A minibinder against a Bacteroidota thioredoxin-like protein

Our target was a protein from Bacteroidota annotated as a thiol-disulfide isomerase or thioredoxin. The site lay around its two-cysteine motif and the neighboring loops, a surface that offered both nonpolar side chains and exposed backbone.

The target sequence was: MKQLFFLSAVIFSSSLVACSNNAAEQNTTSTATEQTISTSENAAAAPSANTNATSLPAFAMQDVNGNPVSLESFKGKKVFVNLWASWCPPCRREMSSIEKLRNGVDSNKVAFVMLSLDDNFNKAKTFIKRQKLSLPLYYPAENLPALFNVQAIPTTFIFNEAGNLLQRVDGGDEYNSEAYRKLLQ

The starting binder, 94 residues long, was: GNPIIMFTWRKGEKSESGLEREYEYYTPPEPGKLSGYVKIREYEDRFIVYIFNKNGKLLKKEEVKNLEELKKLLEKYIGKALARIIVNIVERLQ

In silico complex, binder last:
């Protein structure tokens, strides 16, 4: 419920306020050759202002074994990136719902990236182990890209297979829902 | 560096008479501890703001009419940097 409304509130509110995505892109140039040229130009002139693409960053991480992993290597799958820390109570509260969501989607089609912002990766590893959660943990191997330099956590970014941002979820949410399962199909 | 806060929010229920959203913000993170607490109830034309200390005692309850008044109220209790972060998140979620 929160996630579905949040999706509507953030993206759809921006669309309604800006009304930019409702601008018709199909204004094709008319070809009325017998008439003045002005008719044909209108259809071709429509600007495509509906894409402000935010892309999956090139970003070096490490897995729990210290192996290097590039975030962009997950392209070809939908990518669920969760920014969290073990000291963050709302981050901890949403974890089981993220695990249930992950168990309900095709692991060949969706990558989950639980990106720890702890000052020591072992804090994140210890928390997940004590909670008996099976979530794929990663840790930054370089400075965070600008997109992930957030002011509040938890924050979740969901990207499609082409690496374009589908949704940003600010704050804790309930992820074990039909809405999120459909988003990740 | 940017300060990092923690938050959650929920949509208002039908039984809650016009409540659109309720936000809970935890002021500057201390690992493993809650160091402060702000609750904001958003309605169509106003916000009701609750500011608590680290022990959960209510310090202030105030109604404000818009984001500018919300910012001024928060600045008084939690400082300009955190107030800006909270207002930006509320604005983005509207």
């Amino acid at each position: 419920m929160k996630q579905l409304f949040f999706l509507s509130a953030v993206i759809f509110s921006s669309s309604l306020v800006a009304c930019s995505n409702n601008a018709a892109e199909q204004n094709t140039t008319s070809t009325a050759t017998e008439q003045t040229i002005s008719t044909s130009e209108n259809a071709a002139a429509a600007p495509s202002a509906n894409t402000n693409a935010t892309s999956l960053p090139a970003f070096a991480m490490q897995d729990v074994n210290g192996n290097p992993v590039s975030l962009e290597s997950f392209k070809g799958k939908k990518v669920f990136v969760n920014l969290w820390a073990s000291w963050c109570p709302p981050c901890r509260r949403e974890m089981s719902s993220i695990e249930k969501l992950r168990n309900g989607v095709d692991s060949n089609k969706v990558a989950f990236v639980m990106l720890s912002l702890d000052d020591n990766f072992n804090k994140a590893k210890t928390f997940i182990k004590r909670q008996k959660l099976s979530l794929p943990l990663y840790y930054p191997a370089e400075n965070l890209p600008a997109l992930f330099n957030v002011q509040a956590i938890p924050t979740t970014f969901i990207f499609n297979e082409a690496g374009n941002l589908l949704q940003r979820v600010d704050g804790g949410d309930e992820y074990n829902s039909e809405a999120y399962r459909k988003l990740l199909q | 560096g940017n300060p990092i806060i923690m938050f959650t929010w929920r949509k208002g229920e039908k039984s809650e008479s016009g409540l659109e959203r309720e936000y809970e913000y935890y002021t500057p993170p201390e690992p493993g501890k809650l160091s402060g607490y702000v609750k904001i109830r958003e309605y169509e034309d106003r916000f009701i703001v609750y500011i608590f200390n680290k022990n959960g005692k209510l310090l202030k309850k105030e109604e404000v009419k818009n984001l500018e008044e919300l910012k001024k109220l928060l600045e008084k209790y939690i400082g300009k940097a955190l107030a800006r972060i909270i207002v930006n998140i509320v604005e983005r979620l509207q």

Every structure and every effect on binding described here was computed, and none was measured.

In the starting model, the binder's first strand ran along the site. Its I5 and F7 made backbone hydrogen bonds with target Q151, I153 and G172, while its I4 lay against target A152 and I153, and its M6 against target W87, C88 and P90. Binder W9 hydrogen-bonded to the backbone of target D170. The binder's second strand contributed Y26, and its second helix I85 and R92. Each variant was compared with the best design so far, which we will call the reference.

1. The swap K11→M replaced a lysine on the binder's first strand that had no consistent contact with the target. The variant came out about level in the prediction, so the starting design remained the reference. The binder shifted on the target, but methionine found no lasting partner either. A more hydrophobic side chain presumably had little to offer without a surface to lie against.

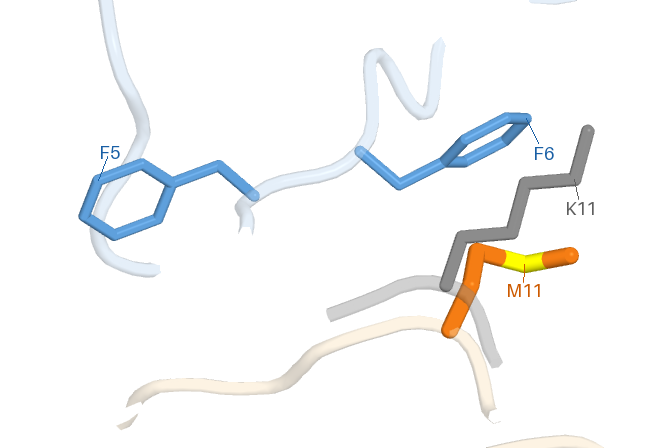
The K11→M swap is shown with target F5 and F6, with the old side chain in gray, the new one in orange and target residues in blue. Throughout, dashed lines are the polar contacts of just the one model drawn; the text goes by what most predictions agree on, which may be fewer bonds.

2. Next came F7→Q, in the same strand. The phenylalanine had rested against target A152, D170 and G171, with backbone hydrogen bonds to I153 and G172. This variant scored about the same as the reference and was not kept. Of those contacts, glutamine held only the backbone bond to I153. As the pose moved, binder I4 also left target A152, and binder W9 lost its bond to target D170. The contacts did not explain why these losses cost so little.

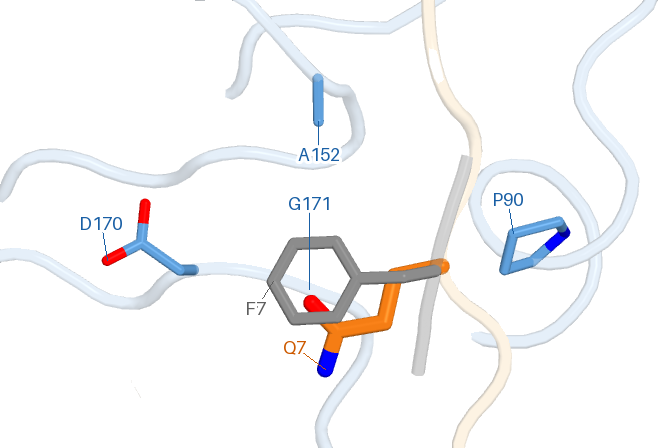
Binder F7→Q is shown with target P90, A152, D170 and G171.

3. On the binder's second helix, I85→H put a polar ring in place of an isoleucine that had leaned on target Q151. The swap was predicted to destabilize the complex and was dropped. The binder could no longer be placed reliably, so there were no new contacts to read. Isoleucine may have supplied a nonpolar fit, against the target or within the binder, that histidine could not match.

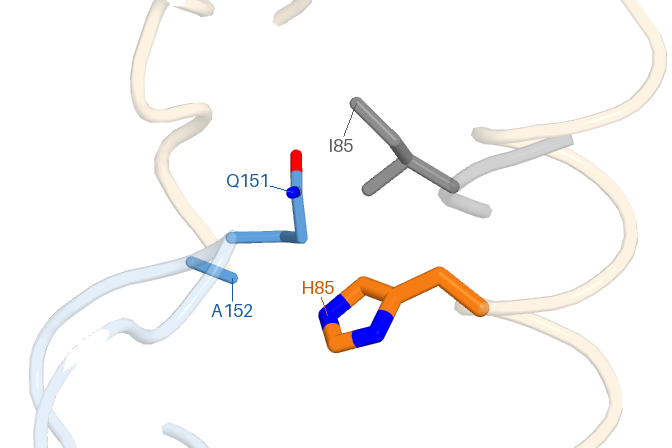
Binder I85→H is shown with target Q151 and A152.

4. Near the end of that helix, L93→W enlarged a leucine that had made no regular contact with the target. The prediction was essentially unchanged, and the reference stood. Tryptophan only grazed target D170, and in the altered pose binder I4 lost target A152 while binder W9 lost its bond to D170. The larger ring apparently added little useful packing.

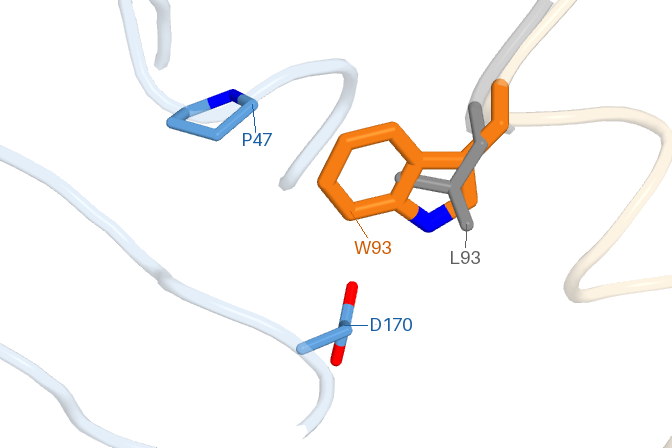
Binder L93→W is shown with target P47 and D170, with the old binder laid onto the new pose.

5. One residue earlier, R92→V removed a binder arginine that had formed a salt bridge with target D170 while sitting near the like-charged target R168. The variant came out neither ahead nor behind in the prediction and was set aside. Valine brushed target F5 and L7. The binder moved, its I4 gaining contact with target Q151 and its Y26 a hydrogen bond to target R93, while its W9 lost the bond to D170. Removing an attraction and a repulsion together may have left the balance roughly even.

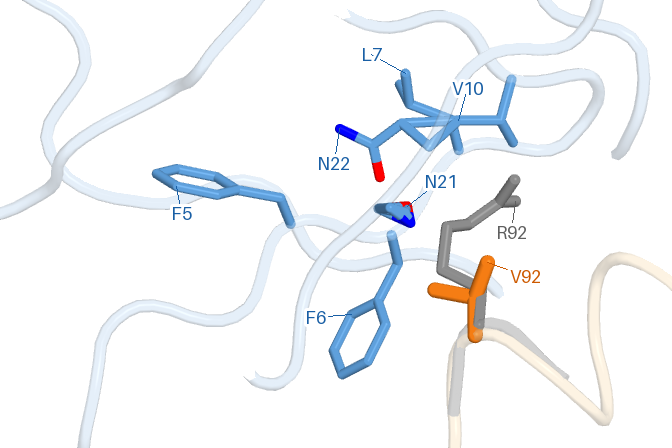
Binder R92→V is shown with target F5, F6, L7, V10, N21 and N22, with the old binder superimposed on the new pose.

6. In the loop before the binder's first strand, N2→L replaced an asparagine with no stable partner on the target. It scored on a par with the reference and was not carried forward. Leucine did reach target Q151 in a shifted pose, but a loop's contact with a polar side chain was probably worth little.

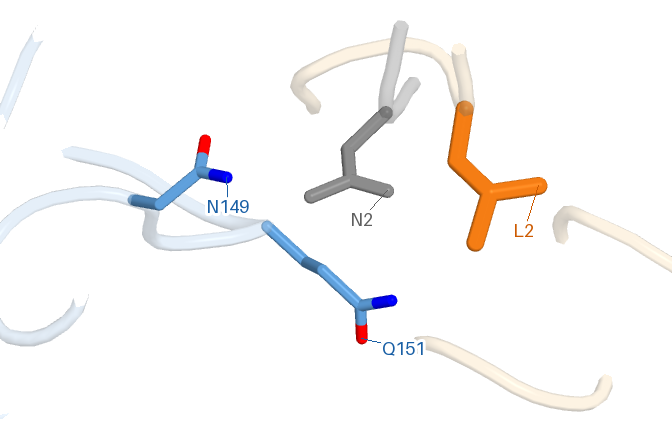
Binder N2→L is shown with target N149 and Q151.

7. With I85→Q, we return to the helix isoleucine that lay against target Q151. This variant came out behind in the prediction, and isoleucine stayed. No dependable arrangement of the complex emerged. Glutamine and histidine differ in shape but are both polar, so the two results suggested a preference for a hydrophobic side chain here.

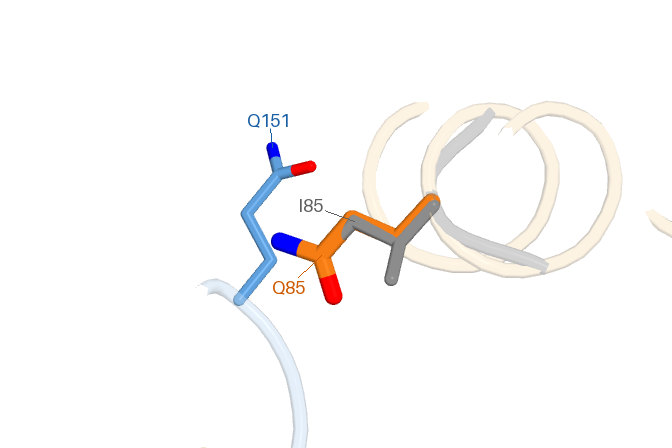
Binder I85→Q is shown with target Q151, with the variant laid onto the earlier design's pose.

8. Back on the first strand, I5→Q changed a residue that had packed against target A152 and made backbone hydrogen bonds with Q151 and I153. The variant scored below the reference and was discarded. Its position on the target was uncertain. Glutamine has the same backbone groups as isoleucine, so the likely cause lay in the side chain. Beta-branched isoleucine favors a strand conformation, and it may also have sheltered those bonds from water.

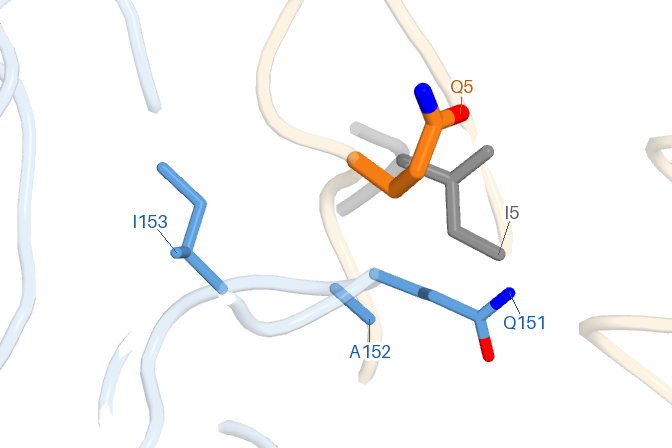
Binder I5→Q is shown with target Q151, A152 and I153, with the variant placed on the earlier design's pose.

9. Next door, M6→R exchanged the binder methionine that had nestled against target W87, C88 and P90. The change was predicted to destabilize the complex, leaving the reference as it was. The model gave no trustworthy pose. A long, charged side chain plausibly suited this largely nonpolar patch poorly, since burying a charge without a partner is costly.

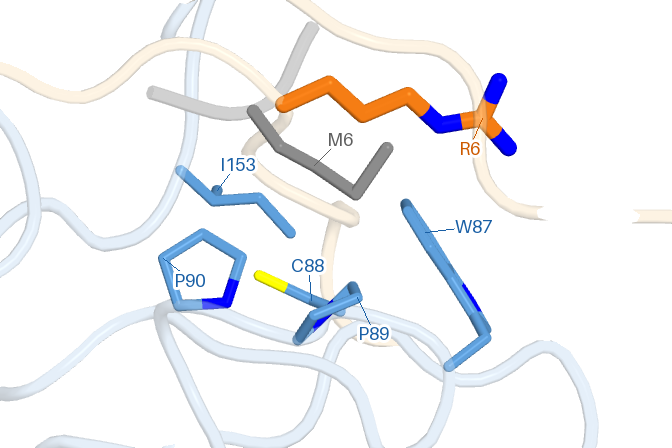
Binder M6→R is shown with target W87, C88, P89, P90 and I153, with the variant laid onto the earlier design's pose.

10. The swap L93→Y put another aromatic residue at the end of the second helix, where leucine had lacked a steady target contact. The prediction showed no real difference, and leucine was retained. Tyrosine met target F6 and hydrogen-bonded to the backbone of target D170, but the pose shifted and binder W9 lost its own bond to that backbone. This may have been an even trade, and neither large ring tried here offered a net gain.

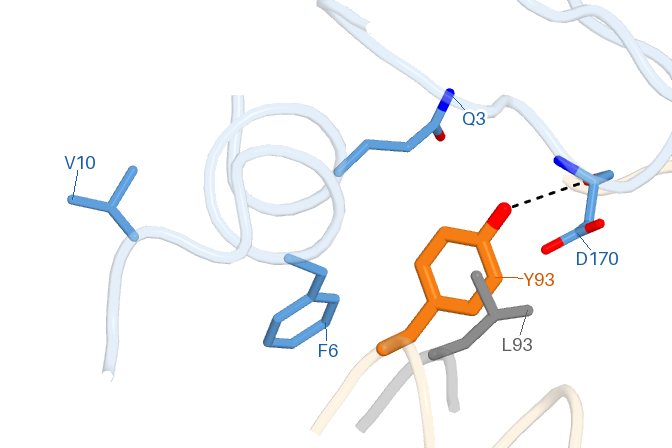
Binder L93→Y is shown with target Q3, F6, V10 and D170.

11. On the binder's second strand, P28→Y replaced a proline that had no persistent contact with the target. This variant came out ahead in the prediction and became the reference. The pose adjusted, and tyrosine lay against target W87. Covering the broad tryptophan ring with another aromatic group probably helped, although removing a proline from a strand could also have contributed.

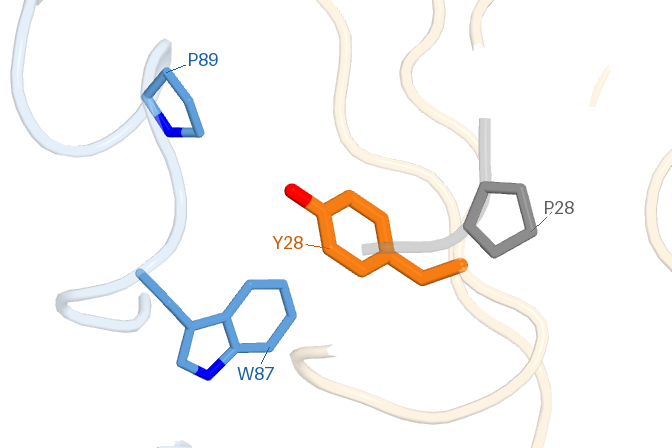
Binder P28→Y is shown with target W87 and P89.

12. With Y28 in place, T8→I changed a first-strand threonine that had only skimmed target P90, R93 and G172. The swap was predicted to stabilize the complex and joined the reference. Isoleucine settled against target G172, although binder I4 lost contact with target I153 as the pose moved. Glycine leaves its backbone open to close approach, and isoleucine likely covered it better while preserving threonine's strand-friendly branching.

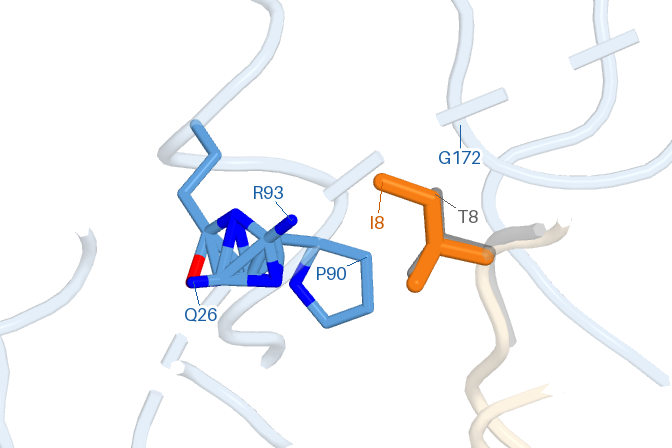
Binder T8→I is shown with target Q26, P90, R93 and G172, with the old binder laid onto the new pose.

13. On the reference carrying Y28 and I8, M6→A shortened the first-strand methionine, which by then touched target W87, C88, P90 and I153. The variant scored far above the reference and replaced it. Alanine touched only C88 and P90, but the binder repositioned: its I4 regained target I153, its I5 picked up target A152, and its Y26 reached target P89. The small side chain probably let the whole strand seat more closely. Limited room would also fit the earlier result with arginine.

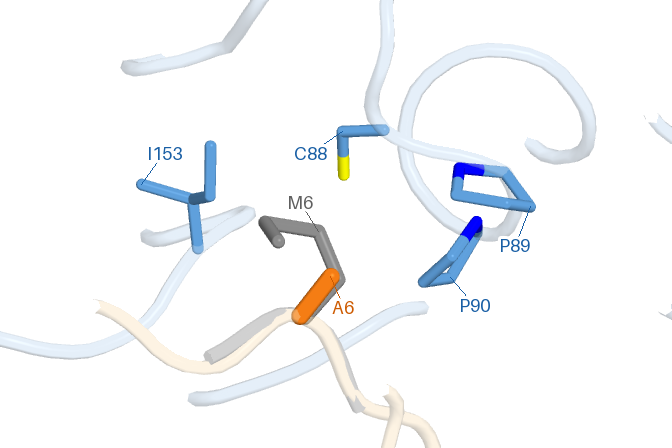
Binder M6→A is shown with target C88, P89, P90 and I153, with the old binder superimposed on the new pose.

14. In the third strand of this reference, K39→Q replaced a lysine in glancing contact with target S8. The two designs scored about alike, so lysine stayed. Glutamine lay against target F12 in a shifted pose. That residue belonged to the target's hydrophobic N-terminal stretch, where new contacts in earlier variants had also come without a gain, so the region may have been a poor anchor.

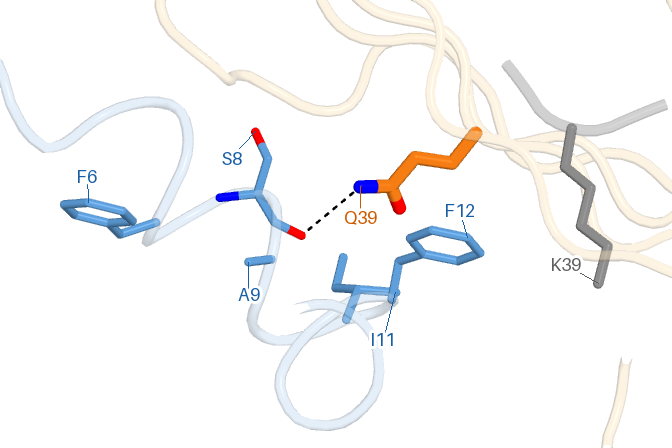
Binder K39→Q is shown with target F6, S8, A9, I11 and F12.

15. In the second helix, I89→V trimmed a methyl group from an isoleucine that had lightly touched target A152. The variant came out behind in the prediction and was not adopted. Valine still only brushed A152, but the binder moved, bringing its P3 against target L117, Q151 and I153 and taking its I4 off target W87 and I153. The isoleucine may have helped position the first strand, and the new proline contacts apparently did not make up for the loss.

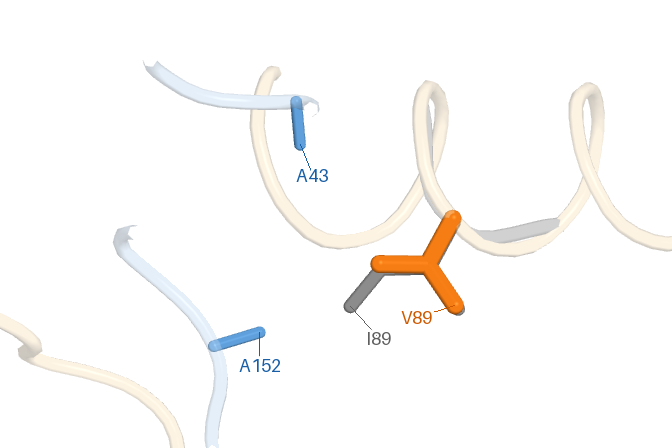
Binder I89→V is shown with target A43 and A152, with the old binder laid onto the new pose.

The best design overall was variant 13, which combined P28→Y, T8→I and M6→A. It came out far ahead of the start in the prediction, and its interface was modelled with confidence.

Its sequence was: GNPIIAFIWRKGEKSESGLEREYEYYTYPEPGKLSGYVKIREYEDRFIVYIFNKNGKLLKKEEVKNLEELKKLLEKYIGKALARIIVNIVERLQ

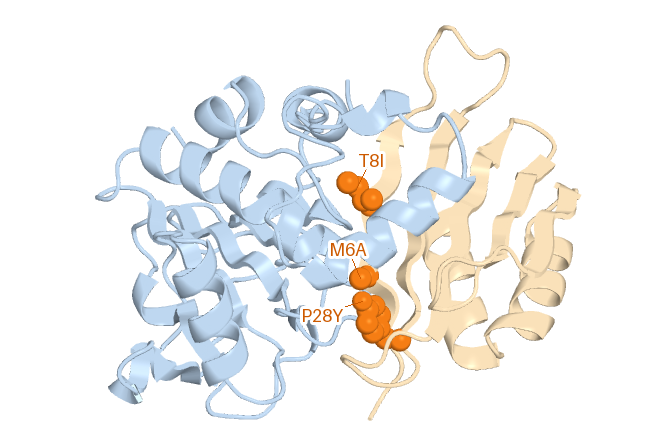
The whole final complex is shown with the target in pale blue, the binder in pale orange and the changed side chains A6, I8 and Y28 as orange spheres.

So what did this target want from a binder? The predictions favored a strand paired with the backbone of target Q151, I153 and G172, with binder positions 4 to 8 carrying the center of the interface. They favored branched hydrophobic side chains at 5 and 8, a small one at 6 facing target C88 and P90, and an aromatic one at 28, where tyrosine both packed against target W87 and hydrogen-bonded to its backbone. Isoleucine was preferred at helix positions 85 and 89. Binder I4, Y26, P31 and Y37 also touched the target but were never varied, while F7 and R92 each tolerated a swap despite their contacts.

The predictions argued against polar residues at binder positions 5 and 85, a long or charged side chain at 6, and a shorter one at 89. They gave no reward for the peripheral contacts added at 2, 39 or 93, and instead favored side chains that appeared to let the central strand and its neighbor lie snugly against the site.